Student: What surface of the target is this binder modelled to cover?

Tutor: A patch made mostly of loops, with some helix and a little strand, on a GIY-YIG domain-containing protein from Pseudomonadaceae. Structures and outcomes alike come from computation, not from an assay.

Student: The binder is an antibody Fv, and numbering runs sequentially along each chain.

The target is: MTGEVGFCDWRPWSERTELAGKNLPGVYVIARSKKKPDNYRINNDFIIYIGETTGQTLADRLRQFNTSAFSERPGHSGGNTFRLILLETTPLEHIWVSACPVDMGQPYTTAYIKHLERKLLWEYVCTWGRYPDCNRS

The starting design, our first template, is: VH: EVQLVQSGAEVKKPGESLKISCKGSGYTSTEYTIGWVRQMPGKGLEWMGIIHMDYGDTRYSPSFQGQVTISADKSITTAYLQWSSLKASDTAMYYCARRAITTSEFFAHWGQGTLVTVSS VL: DIVMTQTPLSSPVTLGQPASISCRSSQSLDEPGGFTALYWLQQRPGQPPRLLIYEASDRASGVPDRFSGSGAGTDFTLKISRVEAEDVGVYYCMQRRQRPTTFGGGTKVEIK

The predicted pose of the binder on its target:
């Protein structure tokens, strides 16, 4: 399966606050990779989380992931899962993020975000037979 | 410089309790983990478990789950390993090791070890 | 649990000669994203373990370049190009691919 139109080029986790469209809601993917991923695809096994936000900005949601993963325990289920299963083996320099901001007016924005996130998870599961490591469901 | 200083050697009898310590210095962040490793006399290394100093979250190897308690007091940068009832088979050297959560060099810093001798 | 098997158990070596230590895992240590969850530790007599190699082949800070690691999947090698007196000790491989973390049984390097 090939990547979705509208996802930004991969950025290091340290640059998560510099994403294009960060002040919009949308869908985001997080990868664990030694090197910058050169293609954005949901069928890559190094994707560790597929997430969305409809009521917050991408920037706010990524901040919540960061605090649950690296600083504080509660607030983001994907971040908490990262801390519990991947933090021991994964330095910050190996974490990458890409986002798809969505601005279609309501209710289209919310509907599309939920559709896109579930579609990407479905496609990942079809390819790999499992959820990404930090997606419990 | 980062240092881990463990509490001194212990001689105990079966059934007694014990708490040994690993005190860190040379850093100010609590964003790291402390792992505990057992080395039985003349044997290799065994992973016991890990604690995140900031959160207090612990993970135990299955063979040590319920056998020991790992804890921490982050206000004094100290991790602990404790037994409620020692067995002769607990006779070993115990090491602590530190891993900052931002680096790939896992266990770059080790304590000097604590020898625990349990004999009847 | 992933079983780590080291060979040889003992490696007597003449000073200045090479040493080679093998480690085999019961399952692949390769991870998505280009990682290999294999580490080498050195334990000199009477001392705590010391990290030598991480990610199968990357030398830790302060480790001399006479130490090199190689391998992927299930087969790994630590080489010492020219053994020095200070290299005497026991060498362990360690995996972090899957909980619990497990170690190889160790290889004793000694001067003959």
């Amino acid at each position: 399966m090939t990547g979705e139109v509208g996802f930004c080029d991969w950025r290091p986790w340290s640059e998560r606050t510099e994403l294009a469209g960060k002040n919009l809601p949308g869908v985001y993917v997080i990868a664990r990779s030694k090197k910058k991923p050169d293609n954005y695809r949901i069928n890559n096994d190094f994707i560790i989380y597929i997430g969305e936000t409809t009521g917050q900005t991408l920037a706010d949601r990524l901040r919540q992931f960061n605090t649950s993963a690296f600083s504080e325990r509660p607030g983001h289920s994907g971040g908490n899962t990262f801390r519990l299963i991947l933090l021991e083996t994964t330095p910050l320099e190996h974490i990458w993020v890409s986002a798809c901001p969505v601005d279609m007016g309501q209710p289209y924005t919310t509907a599309y975000i939920k559709h896109l996130e579930r579609k990407l998870l479905w496609e990942y599961v079809c390819t790999w037979g499992r959820y990404p490591d930090c997606n419990r469901s | 410089e980062v240092q881990l200083v463990q509490s001194g050697a212990e001689v105990k009898k079966p059934g007694e309790s014990l708490k040994i310590s690993c005190k860190g210095s040379g850093y100010t962040s609590t964003e790291y983990t402390i792992g505990w490793v057992r080395q039985m006399p003349g044997k290799g290394l065994e992973w016991m478990g890990i604690i995140h100093m900031d959160y207090g979250d612990t993970r135990y190897s299955p063979s040590f789950q319920g056998q020991v308690t790992i804890s921490a007091d982050k206000s004094i940068t100290t991790a602990y390993l404790q037994w409620s009832s020692l067995k002769a088979s607990d006779t070993a050297m115990y090491y602590c090791a530190r891993r900052a959560i931002t680096t790939s060099e896992f266990f770059a810093h080790w304590g000097q070890g604590t020898l625990v001798t349990v004999s009847s | 649990d992933i079983v780590m098997t080291q060979t040889p158990l003992s490696s007597p070596v003449t000073l200045g000669q090479p040493a080679s230590i093998s480690c085999r895992s019961s399952q692949s240590l390769d991870e998505p994203g280009g990682f290999t969850a294999l580490y080498w530790l050195q334990q000199r007599p009477g001392q705590p373990p010391r990290l030598l190699i991480y990610e199968a082949s990357d030398r830790a800070s302060g480790v001399p370049d006479r130490f090199s690691g190689s391998g992927a999947g299930t087969d790994f090698t630590l080489k010492i190009s020219r053994v020095e007196a200070e290299d005497v000790g026991v060498y362990y491989c360690m995996q972090r691919r899957q909980r619990p973390t497990t170690f190889g049984g160790g290889t004793k390097v000694e001067i003959k």

How would binding shift if the binder took on VH Y55R + VH R59K + VH I101G + VL F35E?

Tutor: It would likely weaken. Aromatic rings in CDR-H2 and CDR-L1 give way to charges, CDR-H2 swaps one basic residue for another, and CDR-H3 loses a hydrophobic side chain. Neither template nor mutant is placed reliably on the target, so contacts cannot explain the result.

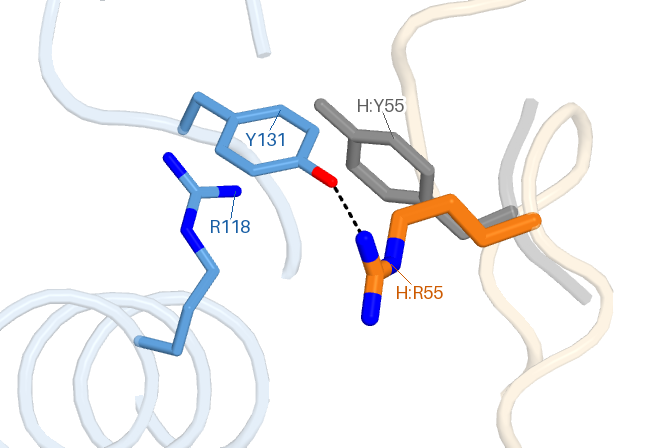
VH Y55R near target Arg118 and Tyr131, with the old binder laid onto the new pose, the old side chain gray, the new one orange and target residues blue. The close-ups each come from a single predicted structure, whose polar contacts are dashed; the text goes by what most predictions agree on, which may be fewer bonds.

Student: Does VL F35T cost us anything in binding?

Tutor: Yes, some predicted binding is lost. Threonine puts a small polar group where CDR-L1 had a broad ring, though the binder's position remains uncertain.

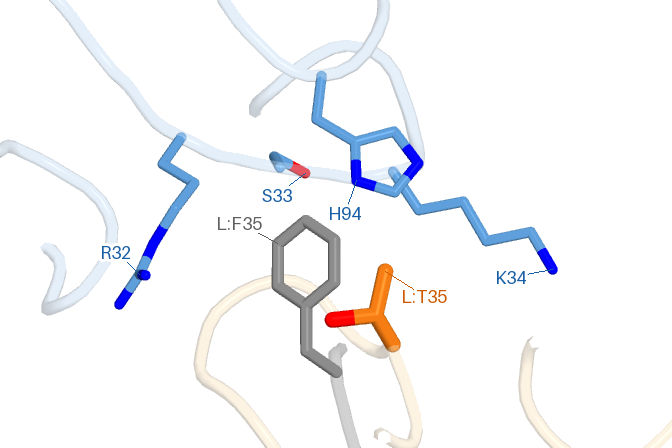
VL F35T beside target Arg32, Ser33, Lys34 and His94.

Student: Would VH I101Y + VL E31A + VL F35L + VL E55R be a step backward?

Tutor: Yes, modelled binding worsens. CDR-H3 gains bulk, CDR-L1 loses an acid and a ring, and a CDR-L2 charge reverses. With no dependable pose, the blame cannot be divided.

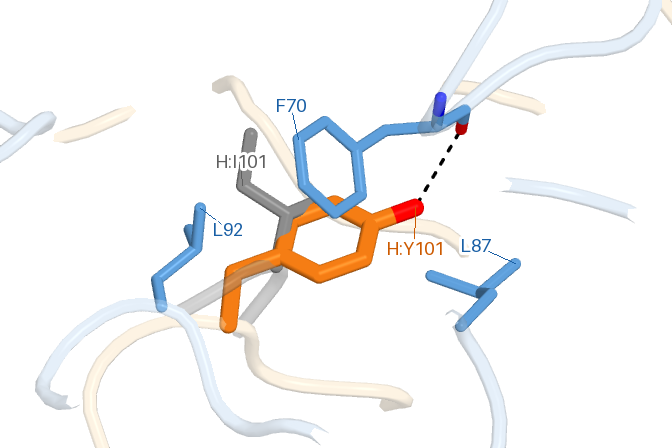
VH I101Y near target Phe70, Leu87 and Leu92, with the old binder laid onto the new pose.

Student: Is the VL G34Y mutant a stronger binder?

Tutor: No, it is predicted to be weaker. Glycine permits backbone shapes that tyrosine disfavors, so CDR-L1 may be strained, but no trustworthy contacts confirm that.

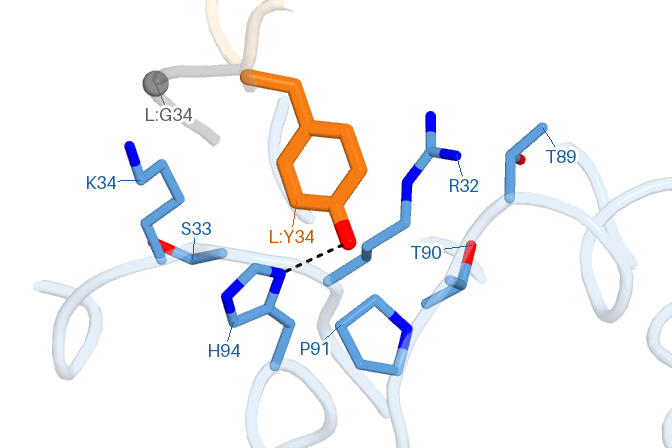
VL G34Y with target Arg32, Lys34, Thr89, Pro91 and His94.

Student: Would the binder bind better or worse after VH D57V?

Tutor: Worse, by the prediction. A CDR-H2 carboxylate becomes a branched hydrophobic group. The charge may matter, although the pose is too uncertain to name a partner.

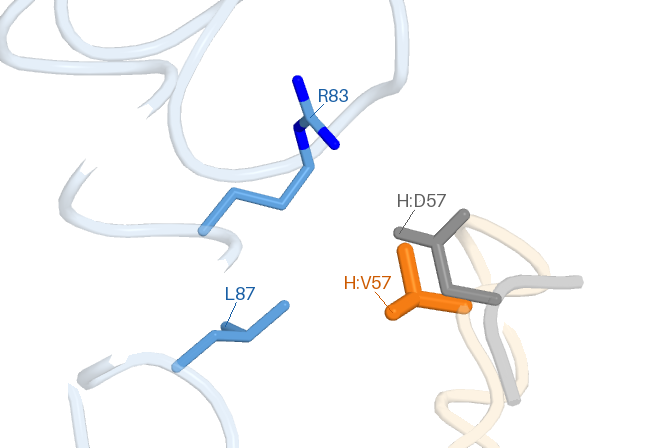
VH D57V near target Arg83 and Leu87, with the old binder laid onto the new pose.

Student: How would binding shift with VH T103V?

Tutor: It is expected to weaken. Valine keeps threonine's shape in CDR-H3 but lacks its hydroxyl, which suggests a use for the polar group. No reliable contact shows what that is.

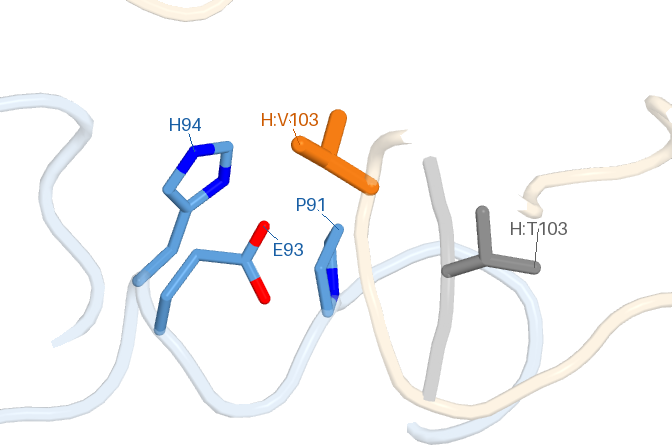
VH T103V beside target Pro91, Glu93 and His94.

Student: Does VH R59K alone cost us anything?

Tutor: No cost; predicted binding holds. CDR-H2 keeps its positive charge, which may be enough, though the pose is still unsettled. A tie leaves the template unchanged.

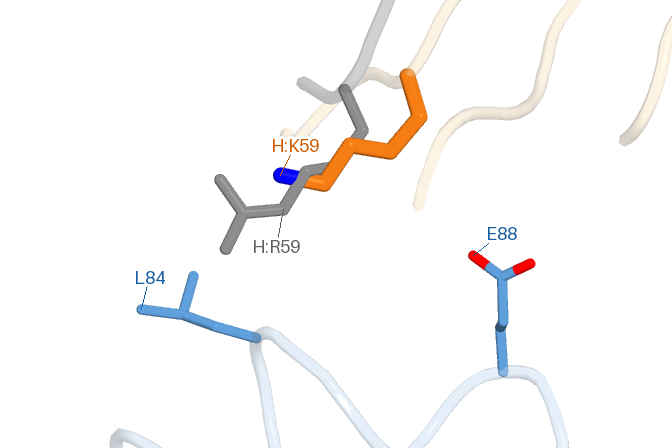
VH R59K beside target Leu84 and Glu88.

Student: Would VL F35K be a step backward?

Tutor: Yes, computed binding worsens, again without clear contacts. Lysine and threonine each do worse alone at this CDR-L1 position, so a preference for an aromatic or hydrophobic side chain is a fair inference.

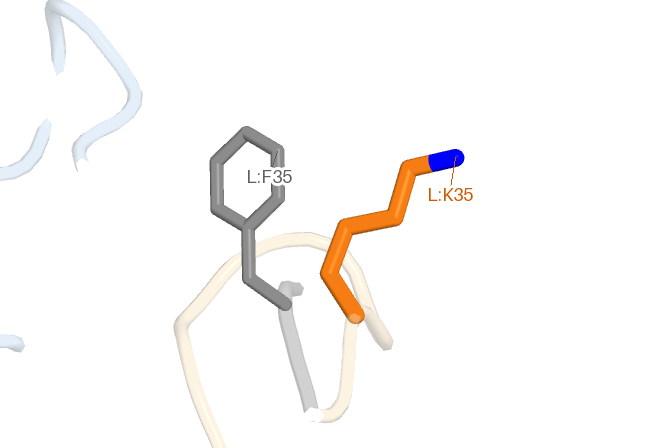
VL F35K, with the old binder laid onto the new pose and no target residue close enough to draw.

Student: Is the VL D58R mutant a stronger binder?

Tutor: No, it is modelled as weaker. This CDR-L2 position turns from negative to positive, which would be costly near a basic patch, but neither pose is firm enough to tell.

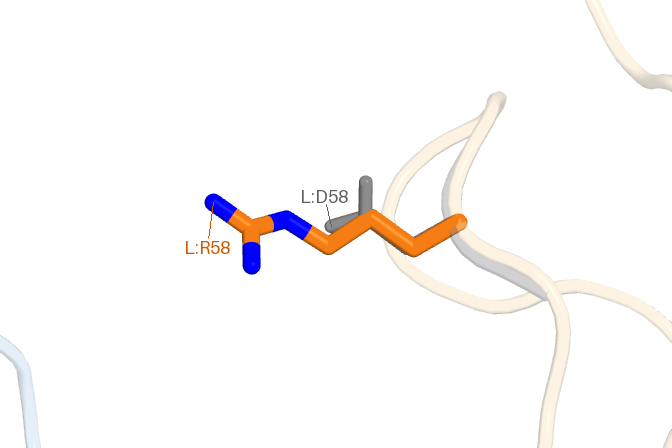
VL D58R, with the old binder laid onto the new pose and no target residue within drawing range.

Student: Better or worse after VL P32Y?

Tutor: Worse, according to the prediction. CDR-L1 trades proline's backbone restraint for a large aromatic side chain. The uncertain pose cannot separate those effects.

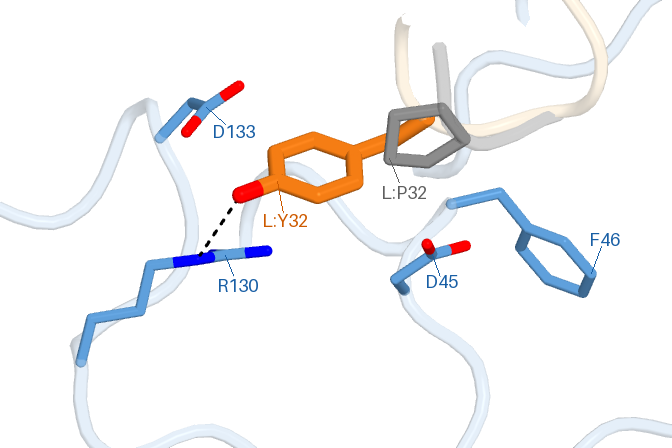
VL P32Y with target Asp45, Phe46, Arg130 and Asp133.

Student: How would binding shift with VL P32S?

Tutor: It would likely weaken too. Contacts remain unresolved, but since small and large replacements both do worse, losing proline is a likelier cause than crowding.

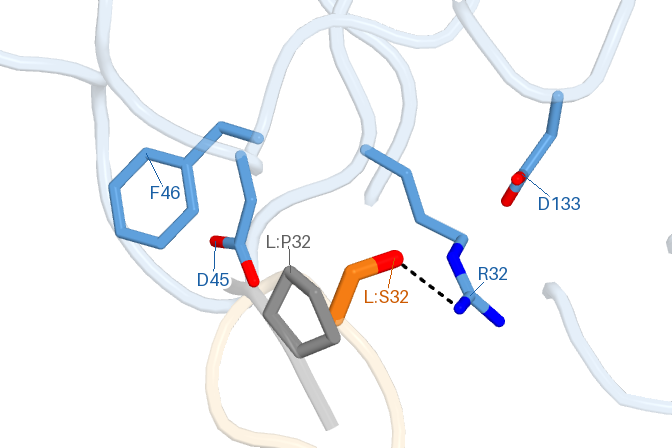
VL P32S with target Arg32, Asp45, Phe46 and Asp133.

Student: Does VH Y55A + VH D57E + VL P32S + VL R96L cost us anything?

Tutor: Yes, predicted binding drops, with no settled pose. CDR-H2 loses a ring and lengthens an acid, and CDR-L3 loses a charge. VL P32S is unfavorable alone, so this says little about the others.

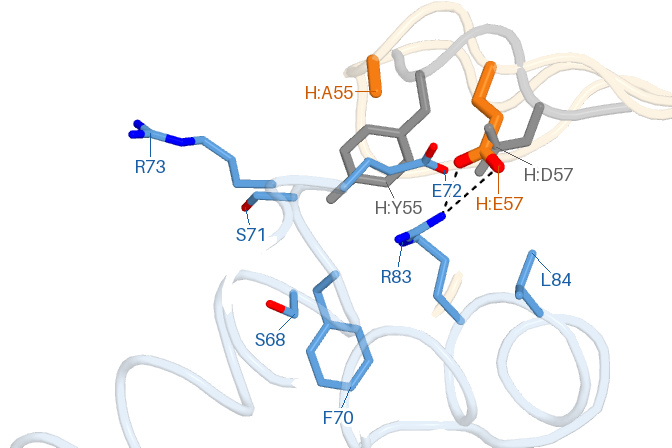
VH Y55A + VH D57E with target Phe70, Ser71, Glu72, Arg83 and Leu84.

Student: Would VH T33Y be a step backward?

Tutor: No, it is a large predicted step forward, and the binder now takes a well-defined position. In CDR-H1, VH Tyr33 lies against target Leu87 and Glu88 and hydrogen-bonds to the Glu88 backbone. Tyrosine offers a broad face and reaches much farther than threonine, which plausibly anchors this target loop. This mutant becomes the template.

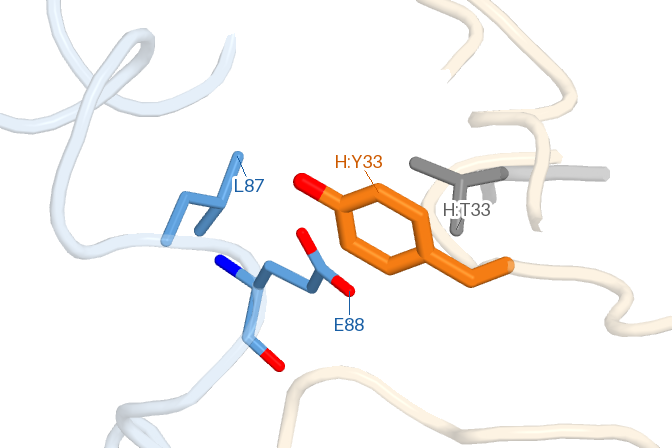
VH T33Y beside target Leu87 and Glu88.

Student: Is VH Y55F + VH S104G + VL P32S + VL D58K a stronger binder than that template?

Tutor: No, it is predicted to be far weaker, and its placement becomes unreliable. In the template, VH Tyr55 hydrogen-bonds to the backbone of target Phe70 and Ser71, while VH Ser104 in CDR-H3 bonds to target Glu93 and His94. VL Pro32 rests on target Asp45, and VL Asp58 forms a salt bridge with target Lys34. The mutant removes both hydroxyls and the proline, and reverses the charge facing that lysine. Any of these could contribute.

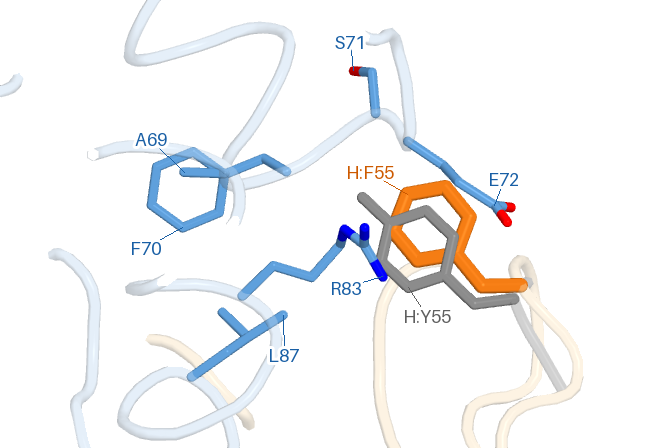
VH Y55F near target Phe70, Ser71, Glu72 and Arg83, with the mutant laid onto the template's pose.

Student: Would the binder bind better or worse after VH H52Y?

Tutor: Better, in the prediction. VH His52 in CDR-H2 only grazes target Leu87, whereas tyrosine sits against it and hydrogen-bonds to the backbone of target Phe70. The longer reach probably helps. Elsewhere, VH Arg99 gains a bond to the backbone of target Thr90, while VH Tyr55 loses its backbone bonds and VH Asp57 its salt bridge with target Arg83. This is the new template.

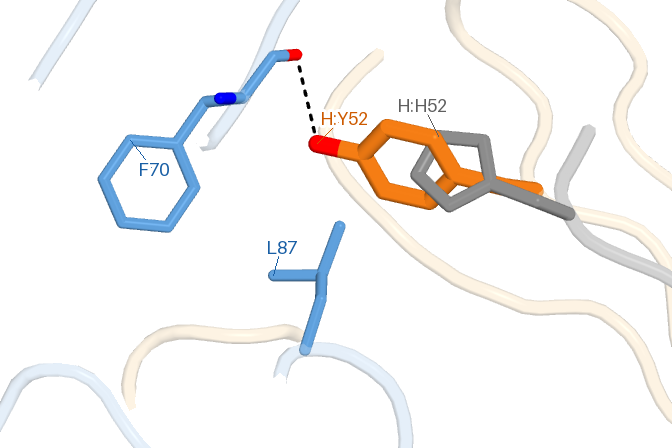
VH H52Y beside target Phe70 and Leu87.

Student: How would binding shift with VL T101Y?

Tutor: It would probably not shift. VL Thr101 in CDR-L3 has no consistent target contact, while tyrosine touches and hydrogen-bonds to target Glu88, and VH Ile101 meets target Leu87. However, VH Arg59 loses its salt bridge to target Glu88, VH Arg99 its bond to the backbone of target Leu87, and VH Phe106 its contact with target Pro91. Gains and losses seem to cancel, and the template stays.

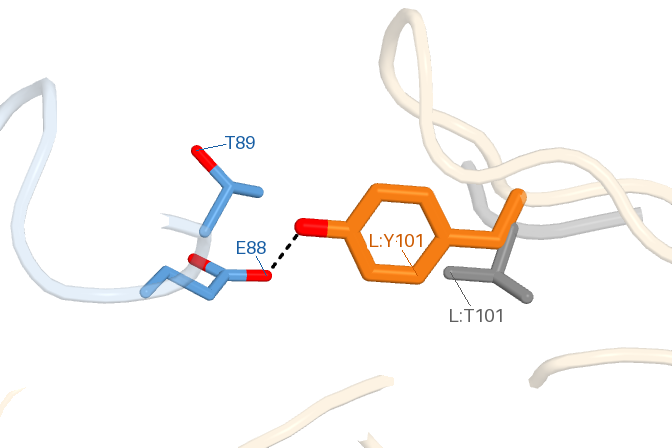
VL T101Y beside target Glu88 and Thr89.

Student: Does VH E31L + VH D54R + VH Y55A + VH A100D cost us anything?

Tutor: No, it gains predicted binding and becomes the template. In CDR-H2, VH Arg54 settles against target Ser71, which the aspartate only brushed. VH Ala55 gives up that serine but still meets target Glu72 and Arg83. VH Leu31 in CDR-H1 skims target Phe70 as the glutamate did, and VH position 100 in CDR-H3 has no lasting contact either way.

Target Arg83 now touches VH Tyr52 and regains its salt bridge with VH Asp57, perhaps because alanine leaves room. VH Ile101 shifts its packing from target Leu92 to Leu87, and the VH Ser104 backbone loses a bond to target Glu93. No single replacement can take the credit.

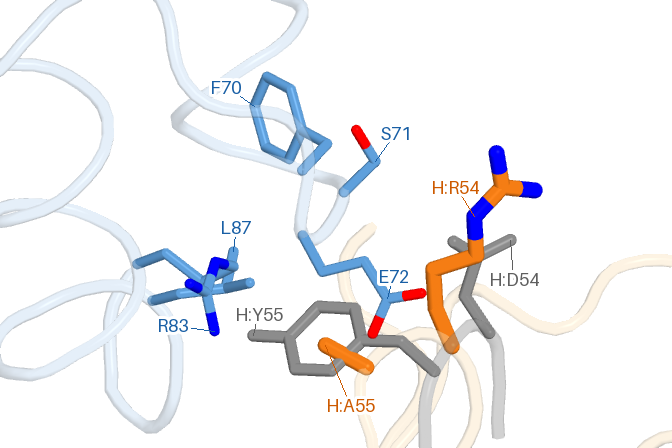
VH Y55A + VH D54R with target Phe70, Ser71, Glu72, Arg83 and Leu87.

Student: Which design comes out best overall?

Tutor: That one, carrying VH E31L + T33Y + H52Y + D54R + Y55A + A100D with VL unchanged. It is predicted to bind far better than the start, with a confidently modelled interface.

Its sequence is: VH: EVQLVQSGAEVKKPGESLKISCKGSGYTSTLYYIGWVRQMPGKGLEWMGIIYMRAGDTRYSPSFQGQVTISADKSITTAYLQWSSLKASDTAMYYCARRDITTSEFFAHWGQGTLVTVSS VL: DIVMTQTPLSSPVTLGQPASISCRSSQSLDEPGGFTALYWLQQRPGQPPRLLIYEASDRASGVPDRFSGSGAGTDFTLKISRVEAEDVGVYYCMQRRQRPTTFGGGTKVEIK

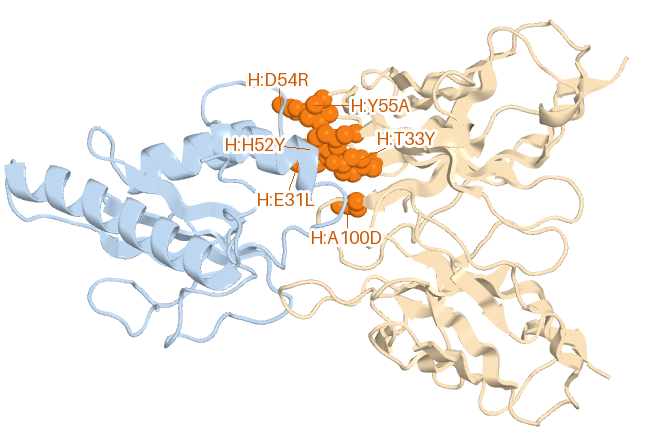
The whole final complex, with the target pale blue, the binder pale orange and side chains that differ from the start as orange spheres.

Student: So what does this target want from a binder?

Tutor: The predictions most clearly favor tyrosines at VH 33 and 52, each covering target Leu87 while hydrogen-bonding to target backbone. CDR-H3 adds hydrophobic packing through VH Ile101 and Phe106, and hydrogen bonds through VH Arg99 and Ser104. VH 55 can be small, at least alongside its accompanying replacements.

Around that center, opposite charges pair up: VH Asp57 with target Arg83, VL Glu31 with target Arg32, VL Asp58 with target Lys34, and VL Arg99 with target Glu88. In CDR-L1, the predictions favor keeping VL Pro32 against target Asp45 and Phe46, glycine at VL 34, and VL Phe35 across target Arg32 to Lys34 and His94.

They disfavor polar or charged replacements for VL Phe35, a positive charge at VL 58, and valine at VH 57 or 103, though those comparisons rest on uncertain poses. Extra bulk at VL 101 brings no expected gain, apparently because its new contacts displace existing ones.